# Fitting a minibinder to an FAD-binding domain

The binder covers a patch made of exposed β-strands and a neighboring loop that carries both arginines and small residues. The surface offers backbone groups for hydrogen bonding and nonpolar side chains to lean against. It belongs to an FAD-binding domain-containing protein from Pseudomonadota.

Target sequence: MKTQVAIIGAGPSGLLLGQLLHKAGIDTVIVERQTPDYVLGRIRAGVLEQGTVDMLREAGVARRMDAEGLVHEGVELLMGGKRVRIDLKALTGGKTVMVYGQTEVTRDLMEARAACAAPIIYSADKVQPHDMKGAQPYITYEKDGQLQRIDCDYIAGCDGFHGVARKSIPKTC

Starting binder, 71 residues: LHSIFDLLDVLIHPFDYPGVRFIEYDEENGITIMEYEGMRIYEYYEDGDAVYIVRFEDTGEILTVRFVNNN

In silico complex, binder last:
Amino acid sequence: MKTQVAIIGAGPSGLLLGQLLHKAGIDTVIVERQTPDYVLGRIRAGVLEQGTVDMLREAGVARRMDAEGLVHEGVELLMGGKRVRIDLKALTGGKTVMVYGQTEVTRDLMEARAACAAPIIYSADKVQPHDMKGAQPYITYEKDGQLQRIDCDYIAGCDGFHGVARKSIPKTC
Amino acid sequence: LHSIFDLLDVLIHPFDYPGVRFIEYDEENGITIMEYEGMRIYEYYEDGDAVYIVRFEDTGEILTVRFVNNN
């Protein structure tokens, strides 16, 4: 298999990069060790910072986020029975956060990937990047007991904290 | 950790802090458990808000941080 950018990891970061590159007319393949259900169920919940919100809008994957997400401007602190409210927007020069779960972001990105029919390979074992700085980078992995290879121009490591590609790529997402 | 604003930055941008460790996702309760610099952090949603319960391991003190949109 041959592509321009091979992306290791199908969490929110990898899916978002894949979508941005796809909109730019760049061929991508995403390779993920886990199942789709595992990736969706393992997403850390939280808030989205403004930069992430902006990138999801740029990728065209913001319709549900914009309809259902909650923009939050303040923080309430409780310690020792004392309650303090902080105006986060005022103290950061206008920045807000979006309360919209990482599970929901991941689901929206998965649906967008499927809708554009861009390749995504789940349940890939022993994913390894090769020749990262050479003329012909490639990824190897095992699926259904068979060794597989993806030849590419670039390898992007987007597999979170502890992925193999992160150790091998100076340019991570 | 030098201030509350440093803590807030960690909570908003955990991936910018190499010392942040993911411990567990409690799927039944929707709780993400993280650790950072002697703090154990429990993250969940309640009534449309993101809530963080921060337990300081050296003192056992609890700080609740809640992102809110209403006065």

Every structure and binding outcome here is computed, and none is measured. Each design is built from the best one so far, the incumbent, and compared with it.

At the start, the binder's strand 5 pairs with the target strand running from E73 to L78. Helix 1 rests against the target's V75, L77 and V97, while strands 1 to 3 meet its R42–G46 loop.

## The tail and strand 3

With N71H, the predicted interaction with the target is unaffected. The asparagine at the binder's C-terminus only grazes the target's R85, and histidine finds no stable partner, so little is given up. The starting design remains the incumbent.

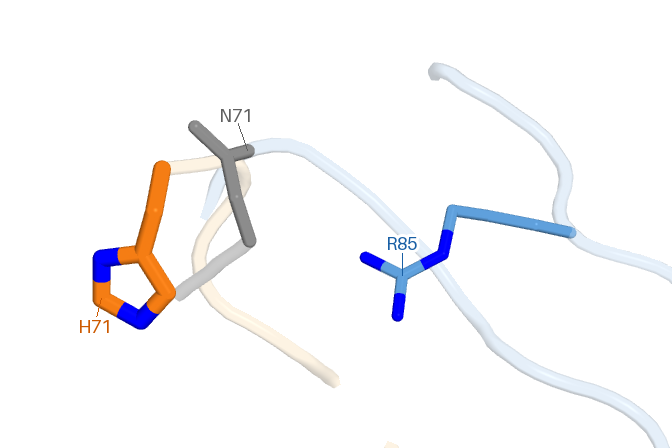
N71H near target R85, with the old side chain in gray, the new one in orange and target residues in blue. Dashes in these pictures mark polar contacts in a single prediction; the description keeps to bonds found in a majority of the models.

E43D seems to enhance predicted affinity. The shorter acid in strand 3 still touches the target's A45 but gives up a hydrogen bond to the G46 backbone. Elsewhere, the binder's F67 trades target H72 for V47, and I12 and F15 lose contacts. These shifts do not readily explain the gain. E43D is carried forward.

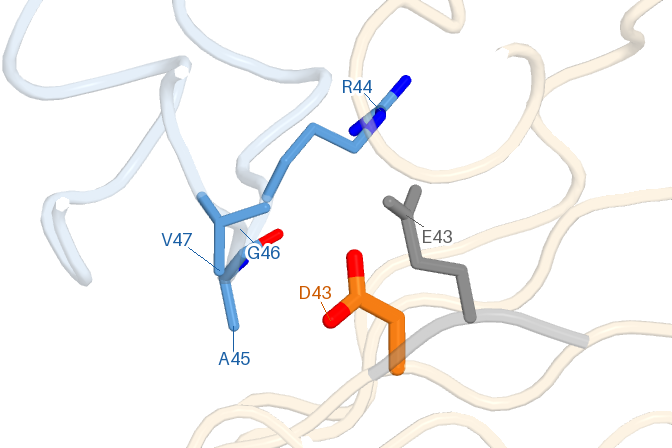
E43D beside target R44, A45, G46 and V47.

For the binder carrying D43H and L63M, the modelled association is on par with the incumbent. Histidine keeps the target's A45 and restores the G46 backbone bond, while methionine lies against target M79 just as leucine does. The binder's F22 and Y45 lose contacts, perhaps offsetting any benefit. Neither mutation is kept.

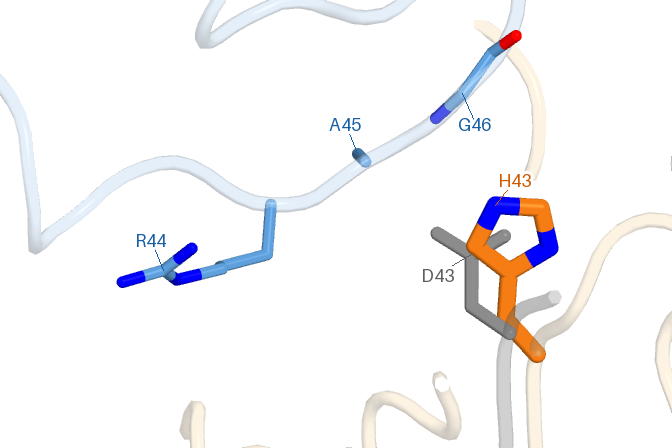
D43H beside target R44, A45 and G46.

## Helix 1, the following loop and strand 1

My read of the prediction for F15Y with D49E: probably a loss in affinity. The binder's F15 sits against the target's P12, which tyrosine only brushes. In strand 4, D49 hydrogen-bonds to target H72, and the longer glutamate holds no lasting contact. A hydroxyl may disturb a nonpolar fit, or an extra methylene may misplace a carboxylate. The pair cannot tell us which matters, and both are dropped.

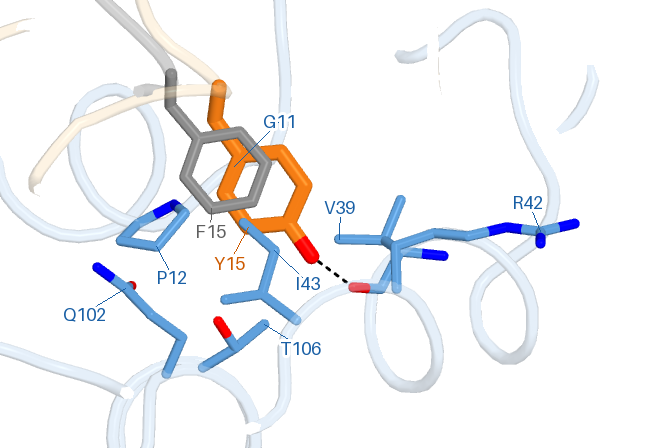
F15Y among target residues including P12, R42, I43 and Q102.

The next mutation is H13N, and the computed outcome is no change in binding. Asparagine preserves this helix position's hydrogen bond to the target's E49, although it loses the ring's packing against that residue. A smaller polar side chain appears adequate. The incumbent keeps H13.

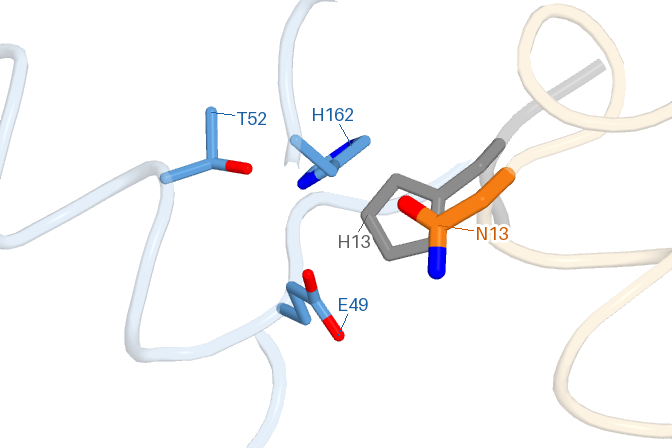
H13N with target E49, T52 and H162.

F22W leaves an equally good binder in the model. Phenylalanine in strand 1 contacts the target's R42 and R44, whereas tryptophan contacts only R42. Meanwhile R44 engages the binder's L11 and P14 and forms a salt bridge with D43. The rearrangement brings no net advantage and is not adopted.

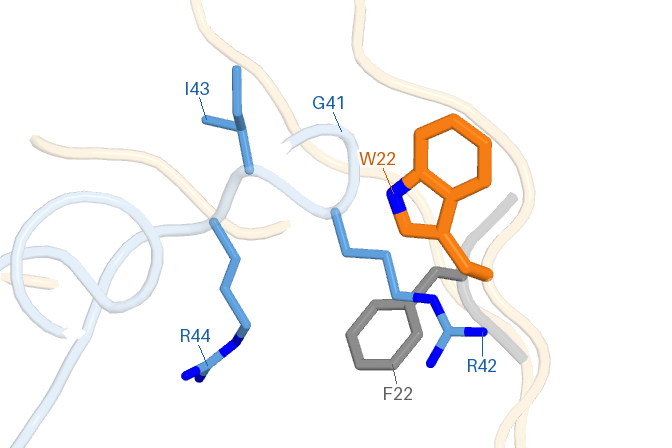
F22W beside the target loop from G41 to R44.

## Strand 5 and the outlying loops

With V68I and N69D, the predicted interaction holds steady. Isoleucine retains valine's backbone pairing with the target's E73 and G74 and extends its side chain to E76 and R85. Aspartate, however, only skims target H72, against which the binder's N69 rests. The effects may cancel or may both be small, and the incumbent stands.

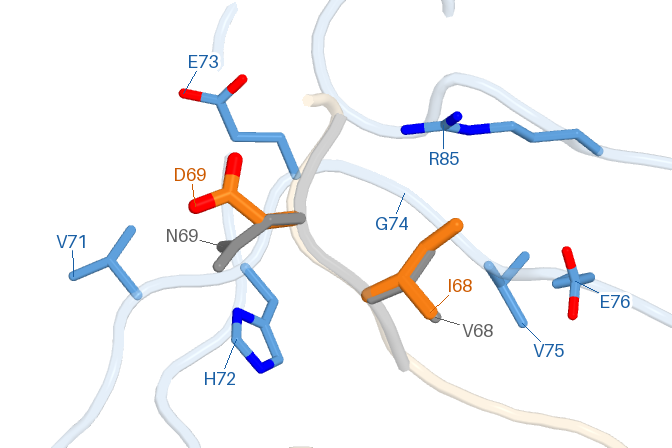
V68I and N69D along target V71 to E76, with R85.

P14M with N71W appears to raise computed affinity. Proline in the loop after helix 1 has no settled contact, and methionine only lightly meets the target's R44 and Q102. At the tail, tryptophan turns a glancing contact with target R85 into packing across G74, R85, I86 and D87. A broad indole can cover a shallow surface that asparagine, and evidently histidine, cannot. That makes W71 the likelier contributor, though it is not tested alone. Both mutations enter the incumbent.

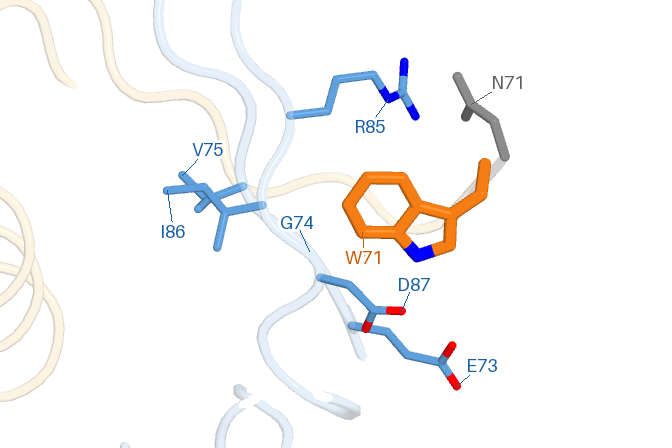
N71W with target E73 to V75 and R85 to D87.

For the binder carrying F67Y, the modelled association matches the incumbent's. Either ring sits among the target's V47, V75, L88 and V97, although tyrosine loses touch with H72. This hydrophobic cluster seems to accept a hydroxyl without rewarding it, so F67 stays.

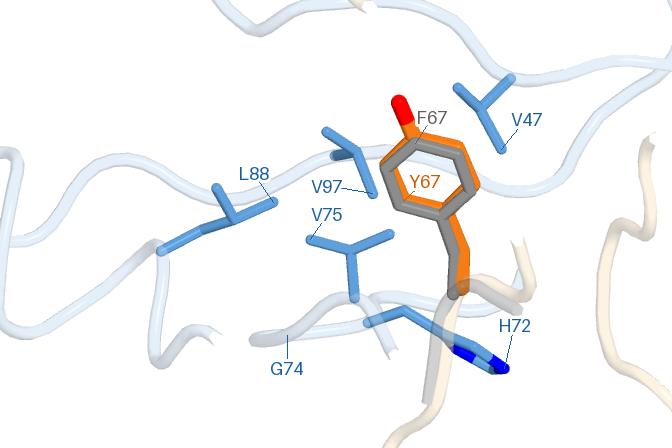
F67Y among target V47, H72, V75, L88 and V97.

Reading the prediction for P18L with V68H, I see a probable large loss in affinity. Proline hardly reaches the target's H162, and leucine makes no persistent contact. Histidine at position 68 forms hydrogen bonds with target H72, E76 and R85, but valine's backbone pairing with E73 and G74 disappears.

Valine and isoleucine are β-branched and favor strand geometry, and both preserve that pairing. Its loss is a plausible cause, though replacing proline could also alter the binder's loop. Both mutations are discarded.

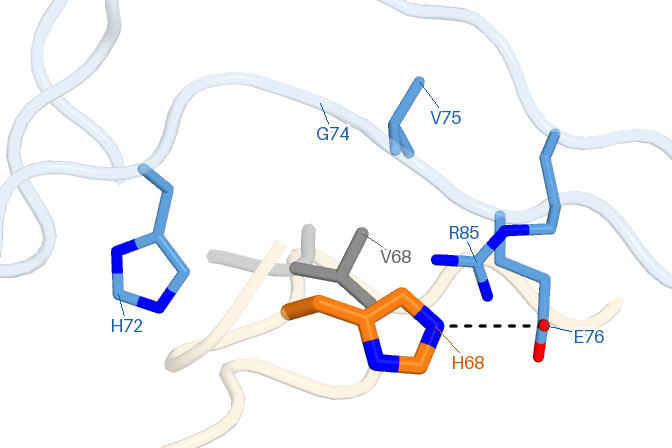
V68H beside target H72, G74, V75, E76 and R85.

## From helix 1 to the target's arginine loop

The binder now receives I12N and R66N, and the computed outcome is a decline in binding. I12 contacts the target's V47, E49 and V97, while asparagine retains only V47. Position 66 keeps its backbone pairing with target E76. Putting a polar amide against a largely nonpolar patch is the more visible problem, but a cost from removing arginine cannot be excluded. The incumbent is unchanged.

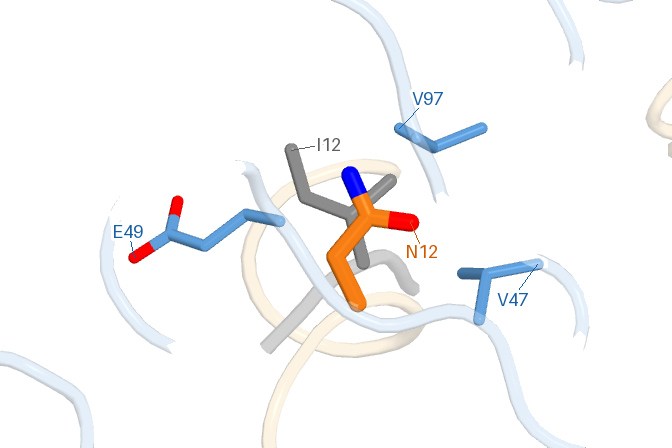
I12N facing target V47, E49 and V97.

F22Y leaves the binder just as good by prediction. Both rings lie against the target's R42, and the hydroxyl gains no partner. F22 is retained.

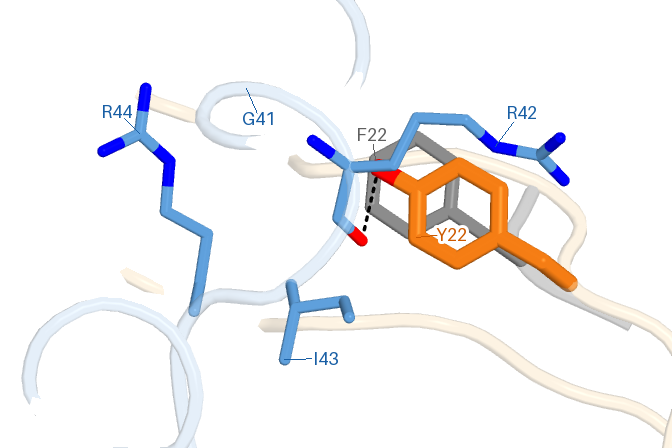
F22Y beside target G41, R42, I43 and R44.

The modelled interaction with the P18N variant is essentially unaltered. A faint contact with the target's H162 becomes a faint one with D159. Proline is evidently replaceable in this loop, which points further toward V68H in the earlier pair without proving it responsible. P18 stays.

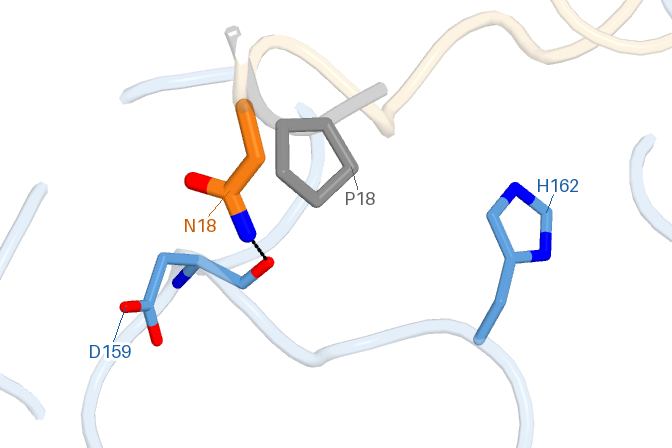
P18N near target D159 and H162.

F22W with D43E seems to strengthen predicted affinity. Where phenylalanine meets only the target's R42, tryptophan also lies against R44 and hydrogen-bonds to the I43 backbone. Glutamate keeps contact with target A45, shifts the acid's backbone hydrogen bond from G46 to A45, and forms a salt bridge with R44.

Earlier, F22W alone was neutral and aspartate outperformed glutamate. The indole and the longer acid may cooperate around R44, or they may depend on the M14 and W71 acquired since. Both mutations are carried forward.

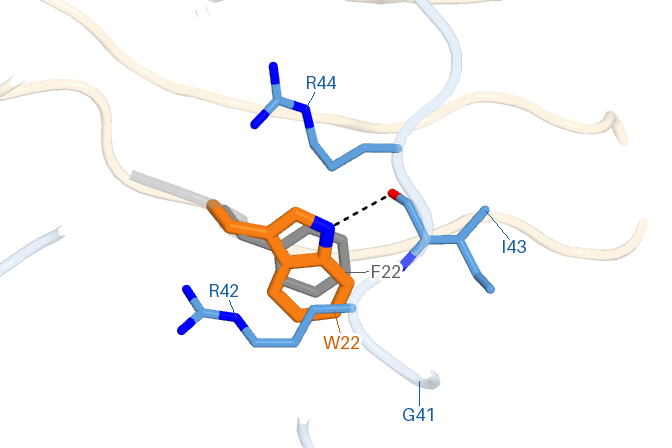
F22W with the target's G41, R42, I43 and R44.

For the binder carrying W22F and Y52F, the computed association is strongly disfavored relative to the incumbent. Phenylalanine at position 22 keeps the target's R42 but loses R44 and the I43 backbone bond. The binder's Y25 and T32 also release I43. In strand 4, Y52 only grazes target G46 and V47, and phenylalanine makes no regular contact. Each mutation removes a hydrogen-bond donor. Loosening around the target loop is a reasonable inference, but the loss cannot be assigned to W22F alone, and neither mutation is kept.

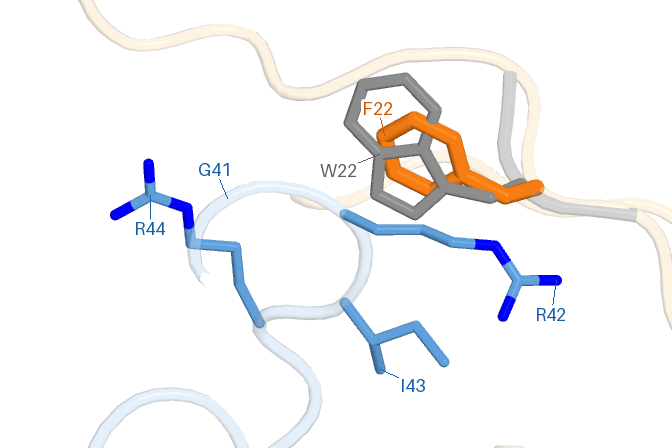
W22F beside the target loop from G41 to R44.

## What this target wants

The best design comes from the F22W and D43E step. It differs from the start by P14M, F22W and N71W, since position 43 has returned to glutamate. It is predicted to bind far better than the starting design, with a confidently modelled interface.

Final binder: LHSIFDLLDVLIHMFDYPGVRWIEYDEENGITIMEYEGMRIYEYYEDGDAVYIVRFEDTGEILTVRFVNNW

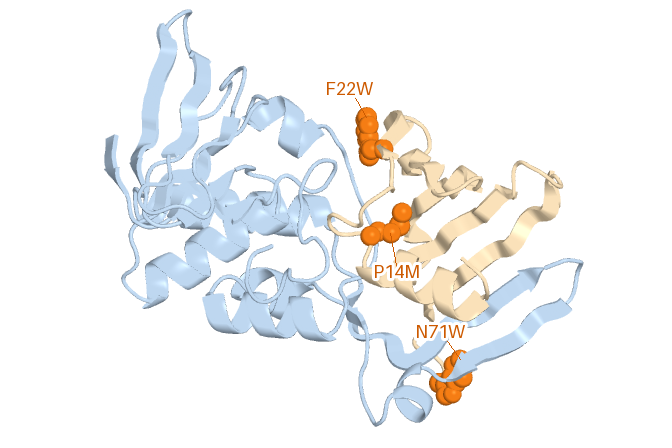
The final complex, with the target in pale blue, the binder in pale orange and side chains that differ from the start as orange spheres.

The predictions favor a binder that pairs with the target's E73–L78 strand through positions 64, 66 and 68, with a β-branched residue at 68. Around that pairing, they favor a hydrophobic side chain at 12 and an aromatic ring at 67 to cover the target's V47, V75, L88 and V97. The favored tail has tryptophan at 71, spanning target G74 and R85–D87, in a design that also carries M14.

At the target's R42–A45 loop, the preferred combination is tryptophan at binder position 22 and glutamate at 43, although the best acid depends on its surroundings. The best design also retains F15 against target P12 and D49 bonded to target H72. Binder positions 13 and 18 each tolerate asparagine.

The predictions argue against histidine at 68, asparagine at 12, tyrosine at 15 with glutamate at 49, and removing the donors at 22 and 52 together. Each warning comes from a pair of mutations, so it is firmer for the pair than for either member.